# Swaps in a minibinder against an anti-sigma regulatory factor

The target is an anti-sigma regulatory factor (Ser/Thr protein kinase) from Thermomonosporaceae.

Target sequence: MRAIPEVKETVRRPQIGESRVHRFPLPPHPIAAEQARLLTKIALADWDLRDALDNALIIVAELATNAMKAGDVFRLSLTRQGDTVLIEVWDGSEALPDRRRRSVDQVDGRGLLLVEGCSTDWGWRLEDQGGKTVWAIAGEPVTEGTSPLRM

Starting binder: QDFIDSRFDQLFDFIIRAEGISKGDVIDVAADFLQLFAREFGFPHKDEVEDFLDRLRDEADEEDLDPESIKPSVKSFLEELRQ

The predicted pose of the binder on its target:
Amino acid sequence: MRAIPEVKETVRRPQIGESRVHRFPLPPHPIAAEQARLLTKIALADWDLRDALDNALIIVAELATNAMKAGDVFRLSLTRQGDTVLIEVWDGSEALPDRRRRSVDQVDGRGLLLVEGCSTDWGWRLEDQGGKTVWAIAGEPVTEGTSPLRM
Amino acid sequence: QDFIDSRFDQLFDFIIRAEGISKGDVIDVAADFLQLFAREFGFPHKDEVEDFLDRLRDEADEEDLDPESIKPSVKSFLEELRQ
């Protein structure tokens, strides 16, 4: 039985089976990237989305690493979209991703190159309440003819 | 210590709510967390961690393994390692 399709909505009740969104506050601490990977591993195992796992783990670690630079608690959101997962990381900084036209180390830019290479699509937005969200989609949509995928 | 406990609680509270996760996945996540903890906090108890994980796996072979019973076992083990 597949979970109820609940696309990108603010969760009023934290019930995994009733919404396809999980949200987690994370500390601005080096361990947060590994914590984000473990949370993502749980979510994808629960959703049976293992084909997206390797890419999702790379994406979420890079997004968390960038978000912790804001120096405050940040938030990870994972949303199931059929056979893909939407990964969103909010932090309180409005510094845009990859504004490093002059960064000599280019570490942030290399992280976003990894995100781009591992995601079907990615982007960012400024939030009305402040801060920004960087998002990415992992996994491939199932082409038609759907036998339970290539399980 | 409060920080480590908070990281584990967040993780395991999610595992409990994730009703589709298998016993094997629960143990794999616990193992990954214990390795992260050992790496970040420098305790050299590889053999004790492996023995503890083997005991968890043996319990998982029993019927009715409950993720809620795993959480206090892991927390007690973490306390022993920190002493």

Every structure and every effect on binding described here is a computed prediction, and none has been measured.

1. What happens to binding when the starting binder carries Q10M and D28H? Binding is predicted to deteriorate sharply, with no reliable placement on the target. The binder's Q10, in helix 1, hydrogen-bonds to the target's Q35 and P25 backbone and rests against L39. Methionine cannot make the same bonds, which may explain the loss, although the binder's D28, which only grazes the target's K41, changes too. The start remains the running best.

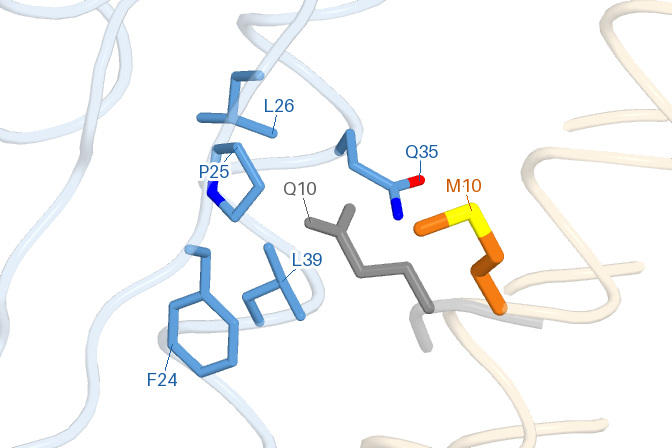
Q10M overlaid on the earlier pose near target F24, P25, Q35 and L39, with the old side chain gray, the new one orange and target residues blue. Dashes in these pictures mark polar contacts in a single prediction; the text follows the consensus of the predictions, so the two can differ.

2. Would Q10L with F14L make the binder worse or better? Much worse, by prediction, and again no dependable complex forms. The binder's F14, also in helix 1, spreads its ring across the target's H22, F24, L39, I42 and A43. Leucine would probably underfill that hydrophobic patch, while at position 10 it removes the hydrogen-bonding amide. Either swap could be responsible.

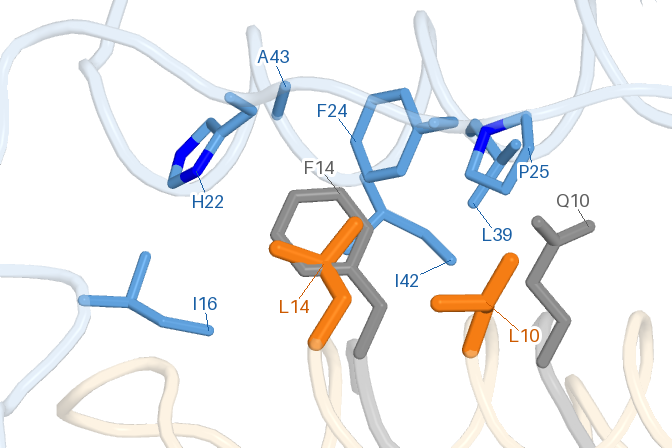
F14L and Q10L beside target H22, F24, P25, L39, I42 and A43.

3. How do R7Q and D25E rate as modifications? They are predicted to be beneficial. In helix 1, the binder's Q7 keeps arginine's packing on the target's P27 and Q35 and its backbone hydrogen bond to Q35, and adds a side-chain bond to Q35. In helix 2, D25 merely lies against the target's A45, whereas the longer E25 reaches the target's R50 for a salt bridge. The binder's G20 backbone now bonds to R50 too. Both swaps plausibly help, and this mutant becomes the running best.

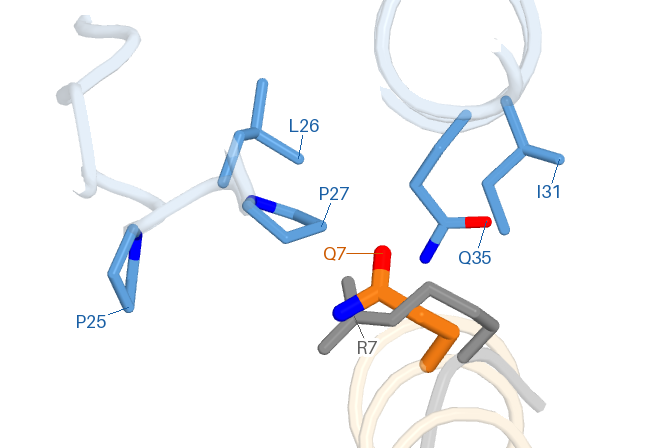
R7Q beside target P27, I31 and Q35.

4. With F3V and L11K, does the binder become less sticky? Yes, it is expected to be far less sticky. The binder's F3 covers the target's P27, H29 and I31, but the small valine keeps no steady contact. Its L11 sits on the target's L38, L39 and I42, whereas lysine reaches toward F24 and hydrogen-bonds to Q35 and the P25 backbone. The binder shifts, and its Q7 loses hold of Q35. A charged residue seems ill suited to that hydrophobic surface, though the lost ring may matter as well.

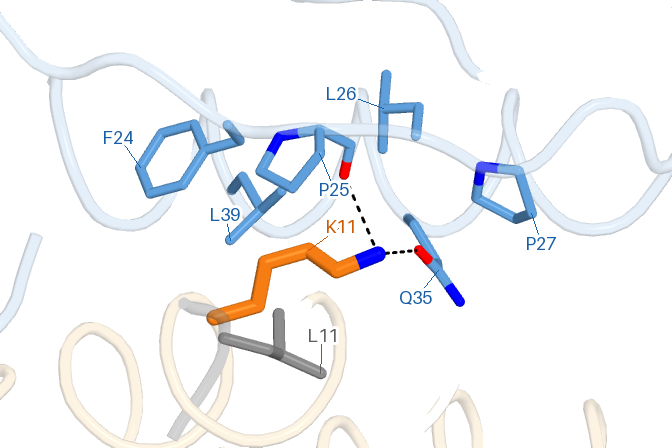
L11K near target F24, P25, Q35 and L39, with the old binder overlaid on the new pose.

5. Do G20D and I21M enhance binding? No, modelled binding falls steeply. Both lie in the binder's loop after helix 1. D20 retains glycine's backbone bonds to the target's D46 and R50 but brings a negative charge close to D46, a likely source of repulsion. M21 touches the target's I42 and A45 just as isoleucine does. Farther away, the binder's Q7 backbone and Q10 lose hydrogen bonds to the target's Q35.

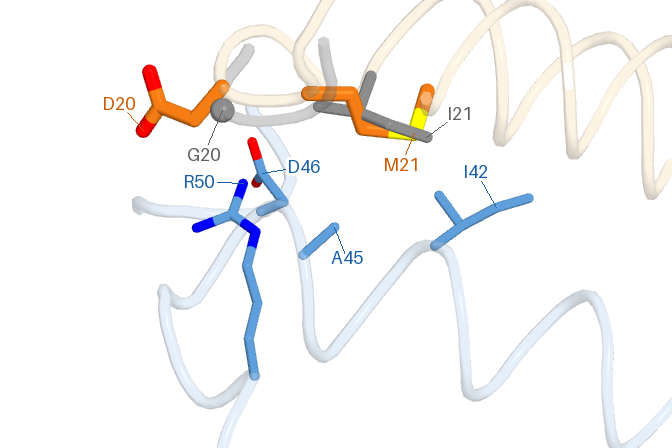
G20D and I21M beside target I42, A45, D46 and R50.

6. What do I15N and E25D do to recognition of the target? Predicted recognition suffers badly, and the binder finds no trustworthy position. Its I15, in helix 1, lies against the target's I42, a poor partner for polar asparagine. Shortening E25 probably forfeits the salt bridge to the target's R50. Since the starting binder docks with D25, suspicion falls on I15N or on the combination.

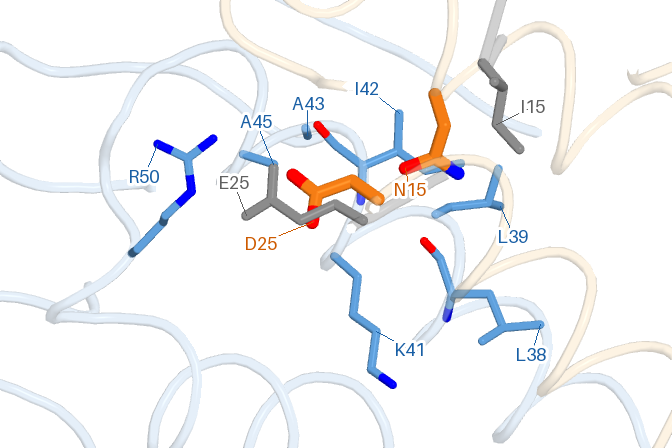
I15N and E25D overlaid on the earlier pose near target L39, I42, A45 and R50.

7. What happens when the binder carries L53I and E79D? Binding is predicted to improve. These positions, in helices 3 and 4, have no steady contact with the target before or after. The binder's Q7 gains packing against the target's I31, perhaps through a subtle adjustment of the fold, but the contacts do not really explain the result. This mutant becomes the running best, carrying R7Q and D25E forward.

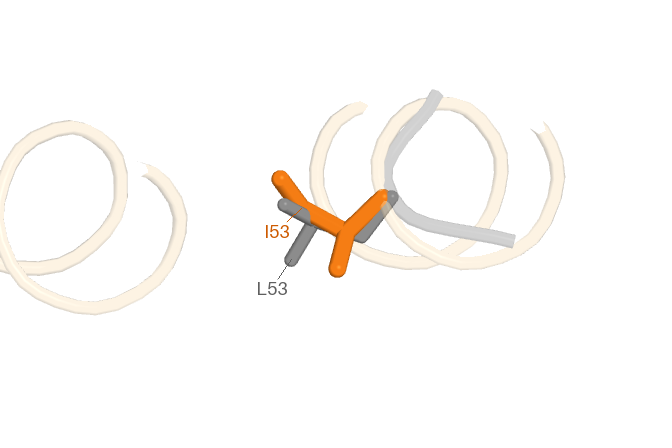
L53I, with the old binder overlaid on the new pose and no target residue near enough to draw.

8. Would D32K with L36F make the binder worse or better? Far worse, in the computed outcome, which offers no credible docking. In helix 2, the binder's D32 packs against the target's L38 and forms a salt bridge with K41, so lysine would replace attraction with repulsion. The binder's L36 rests on the target's I31 and E34, where a rigid ring might also fit poorly.

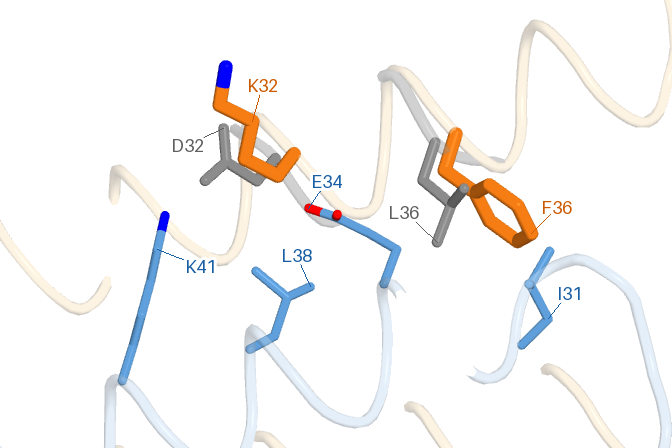
D32K and L36F overlaid on the earlier pose near target I31, E34, L38 and K41.

9. How do I15T and F33I rate? They are predicted to be harmful. The binder's smaller, more polar T15 only brushes the target's I42, probably giving up useful hydrophobic contact. Position 33, in helix 2, touches the target's L38 only lightly with either residue. The binder's F3 and Q7 also come away from the target's I31, and Q7 loses its backbone bond to Q35.

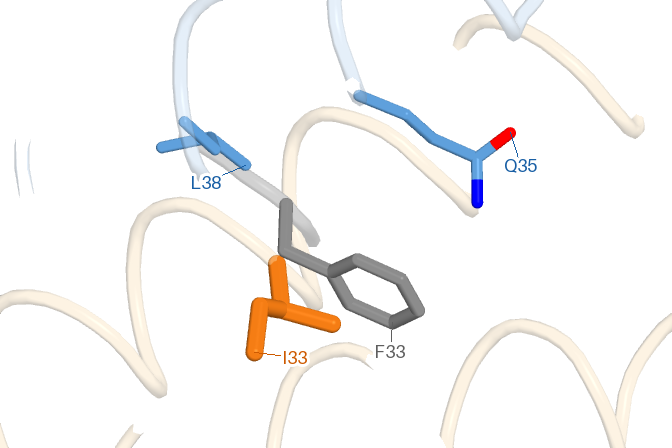
F33I beside target Q35 and L38.

10. With A18L and E25D, does the binder become less sticky? Yes, a great deal less, by prediction. In the binder's loop, L18 meets the target's D46 as alanine does, but a larger greasy group has little to offer a carboxylate. The binder's D25 loses the salt bridge to the target's R50, apparently being too short to reach. Its F3 also leaves the target's H29, and its Q7 loosens from I31 and Q35.

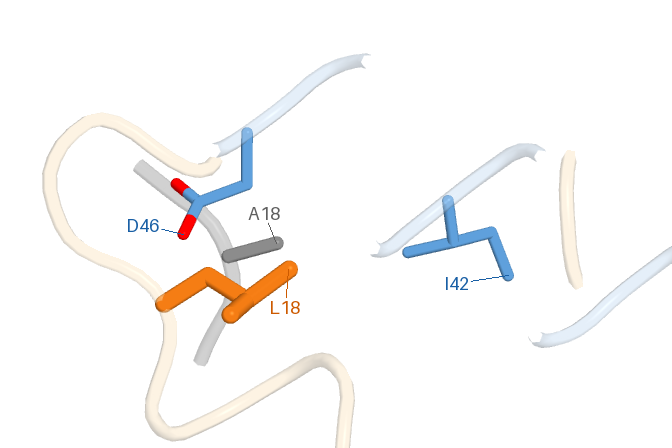
A18L beside target I42 and D46.

11. Do I15T and R17K enhance binding? No, they are expected to reduce it greatly. At the end of helix 1, the binder's K17 packs against the target's I16, which arginine only skims. However, T15 again nearly loses the target's I42, and the binder's G20 backbone lets go of the target's D46. The recurring weakness at I42 points toward threonine, without clearing R17K.

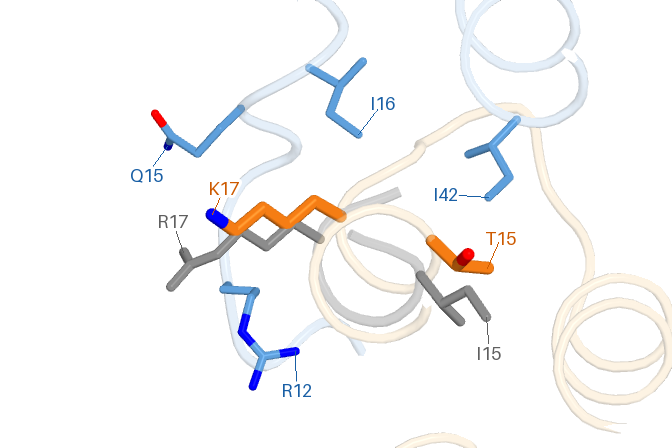
R17K and I15T near target Q15, I16 and I42, with the old binder overlaid on the new pose.

12. How do R17K and E25K affect recognition? Modelled recognition suffers severely. Here the binder's K17 makes no lasting contact. Its K25 lies against the target's A45 and cannot replace glutamate's salt bridge with the positively charged R50. Hydrogen bonds from the binder's G20 to R50 and from its Q10 to the target's Q35 also disappear. The charge reversal is a likely contributor.

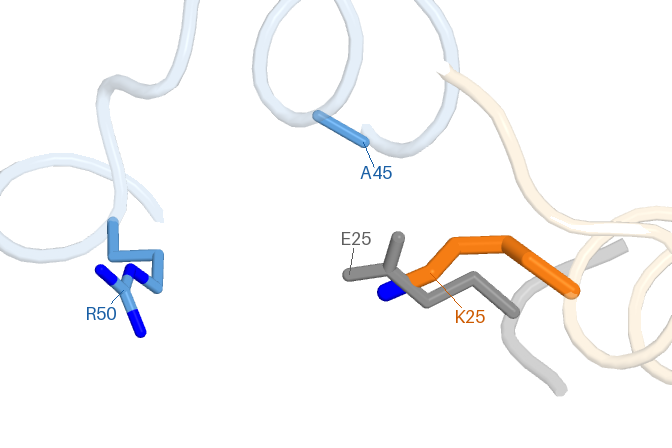
E25K beside target A45 and R50.

13. What happens when the binder carries D32E and L36M? Predicted binding stays about level. The binder's E32 keeps the contact with the target's L38 and the salt bridge to K41, and adds a bridge to the target's R37. Flexible M36 covers the target's I31 and E34 as leucine does. Preserving charge and hydrophobic character seems sufficient here, but the extra bridge brings no evident net gain, and the running best stays.

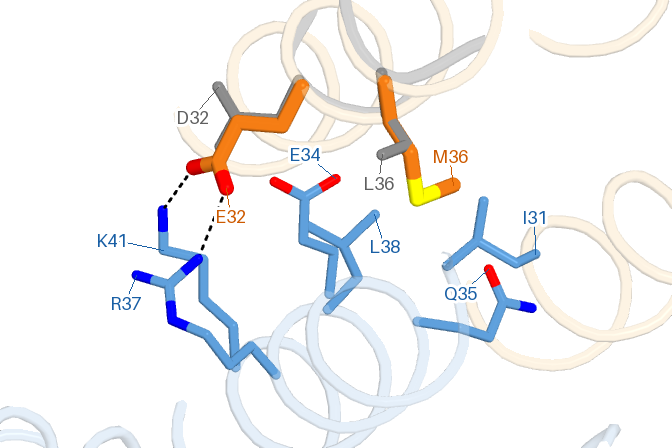
D32E and L36M beside target I31, E34, R37, L38 and K41.

14. Would F14H with A18R make the binder worse or better? Much worse, by prediction, with no convincing bound arrangement. Histidine keeps a ring at binder position 14, but a smaller, polar one that probably suits the target's F24, L39 and I42 poorly. Arginine at binder position 18 could in principle pair with the target's D46, yet it might crowd a spot that alanine fits. Their effects cannot be separated.

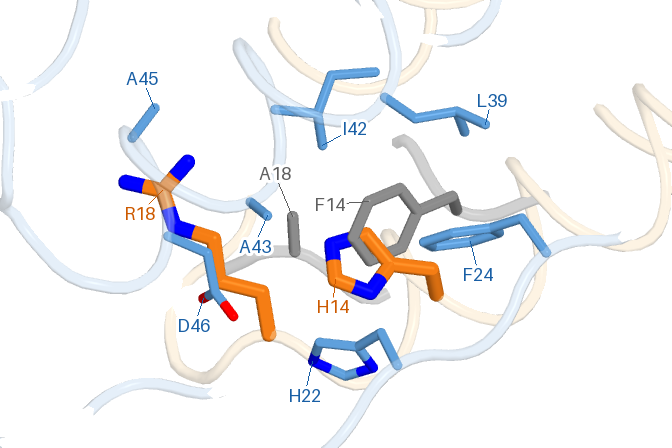
F14H and A18R beside target H22, F24, L39, I42 and D46.

15. How do Q10F and G20K rate? They are expected to be harmful. The binder's F10 preserves packing on the target's F24 and L39 but loses the hydrogen bonds to Q35 and the P25 backbone, suggesting that packing alone is insufficient. The binder's K20 keeps its backbone bonds to the target's D46 and R50 and lies against D46, yet forms no salt bridge despite the opposite charge.

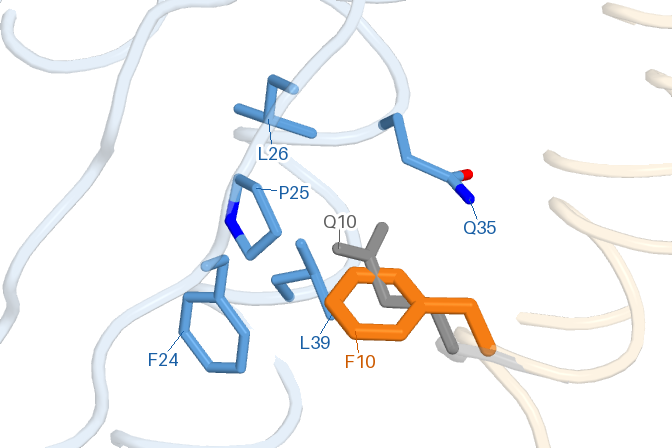
Q10F beside target F24, P25, Q35 and L39.

16. With F3Y and I15L, does the binder become less sticky? No, it is predicted to be about equally sticky. The binder's Y3 still covers the target's P27 and H29, although it loses I31, as do the binder's Q7 and E40. Its L15 maintains the packing on the target's I42. Keeping an aromatic ring and a similarly sized aliphatic group appears tolerable, and the running best is unchanged.

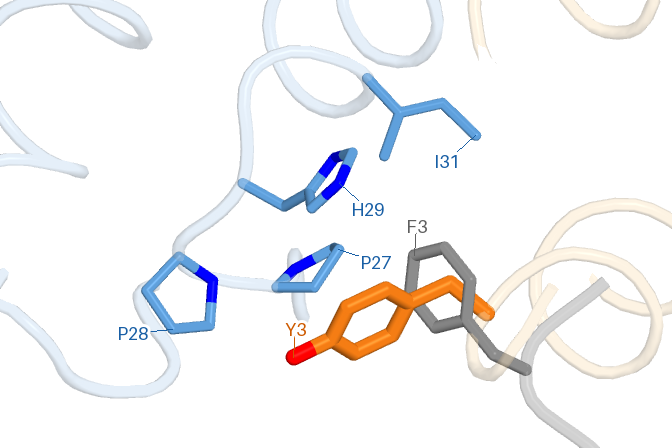
F3Y beside target P27, H29 and I31.

17. Do I15F and A18N enhance binding? No, computed binding drops markedly. Although hydrophobic, the binder's F15 keeps no steady contact with the target's I42, so shape probably matters too. Its N18 still lies against the target's D46, but the neighbouring loop loses backbone bonds, from the binder's E19 to D46 and from its G20 to the target's R50. Either swap could disturb this region.

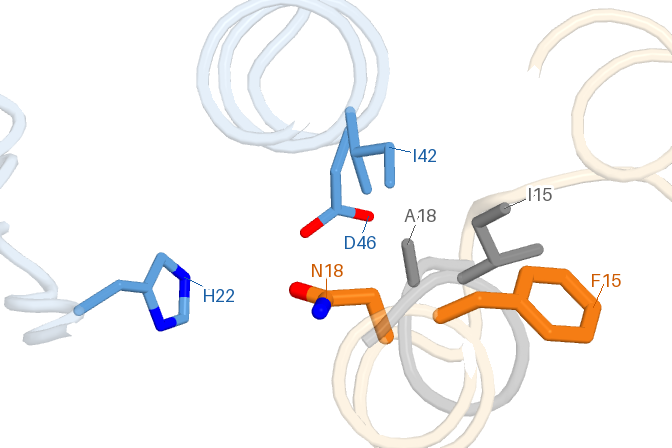
A18N and I15F beside target H22, I42 and D46.

The best design overall is mutant 7, which carries R7Q, D25E, L53I and E79D. It has a confidently modelled interface and is predicted to bind far better than the start.

Final binder: QDFIDSQFDQLFDFIIRAEGISKGEVIDVAADFLQLFAREFGFPHKDEVEDFIDRLRDEADEEDLDPESIKPSVKSFLDELRQ

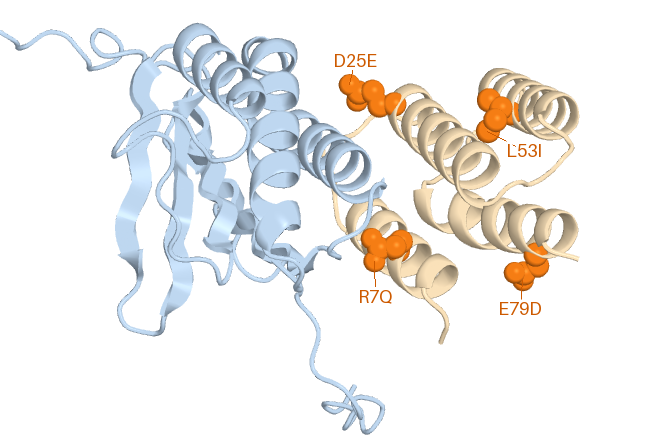
The final complex, with the target pale blue, the binder pale orange and side chains that differ from the start as orange spheres.

Because the swaps come in pairs, preferences at single positions are inferences. The predictions favor a hydrophobic centre on the target's F24, L38, L39 and I42, supplied by the binder's F14, L11 and isoleucine or leucine at 15, with I21 and V29 alongside. Toward the target's I31, they favor an aromatic ring at binder position 3, against P27 and H29, and leucine or methionine at 36.

Around that centre, they favor glutamines at binder positions 7 and 10 to hydrogen-bond with the target's Q35 and, from 10, the P25 backbone. Glutamate at 25 reaches the target's R50, and either acidic residue at 32 pairs with K41. The small A18 and G20 appear to suit the loop whose backbone bonds to the target's D46 and R50.

On the same predictions, a binder should avoid polar or charged residues at 11, 14 and 15, smaller side chains at 3 and 14, a bulky ring at 15, hydrophobic replacements for Q10, lysine at 25 or 32, and larger residues at 18 and 20, especially an acid beside the target's D46.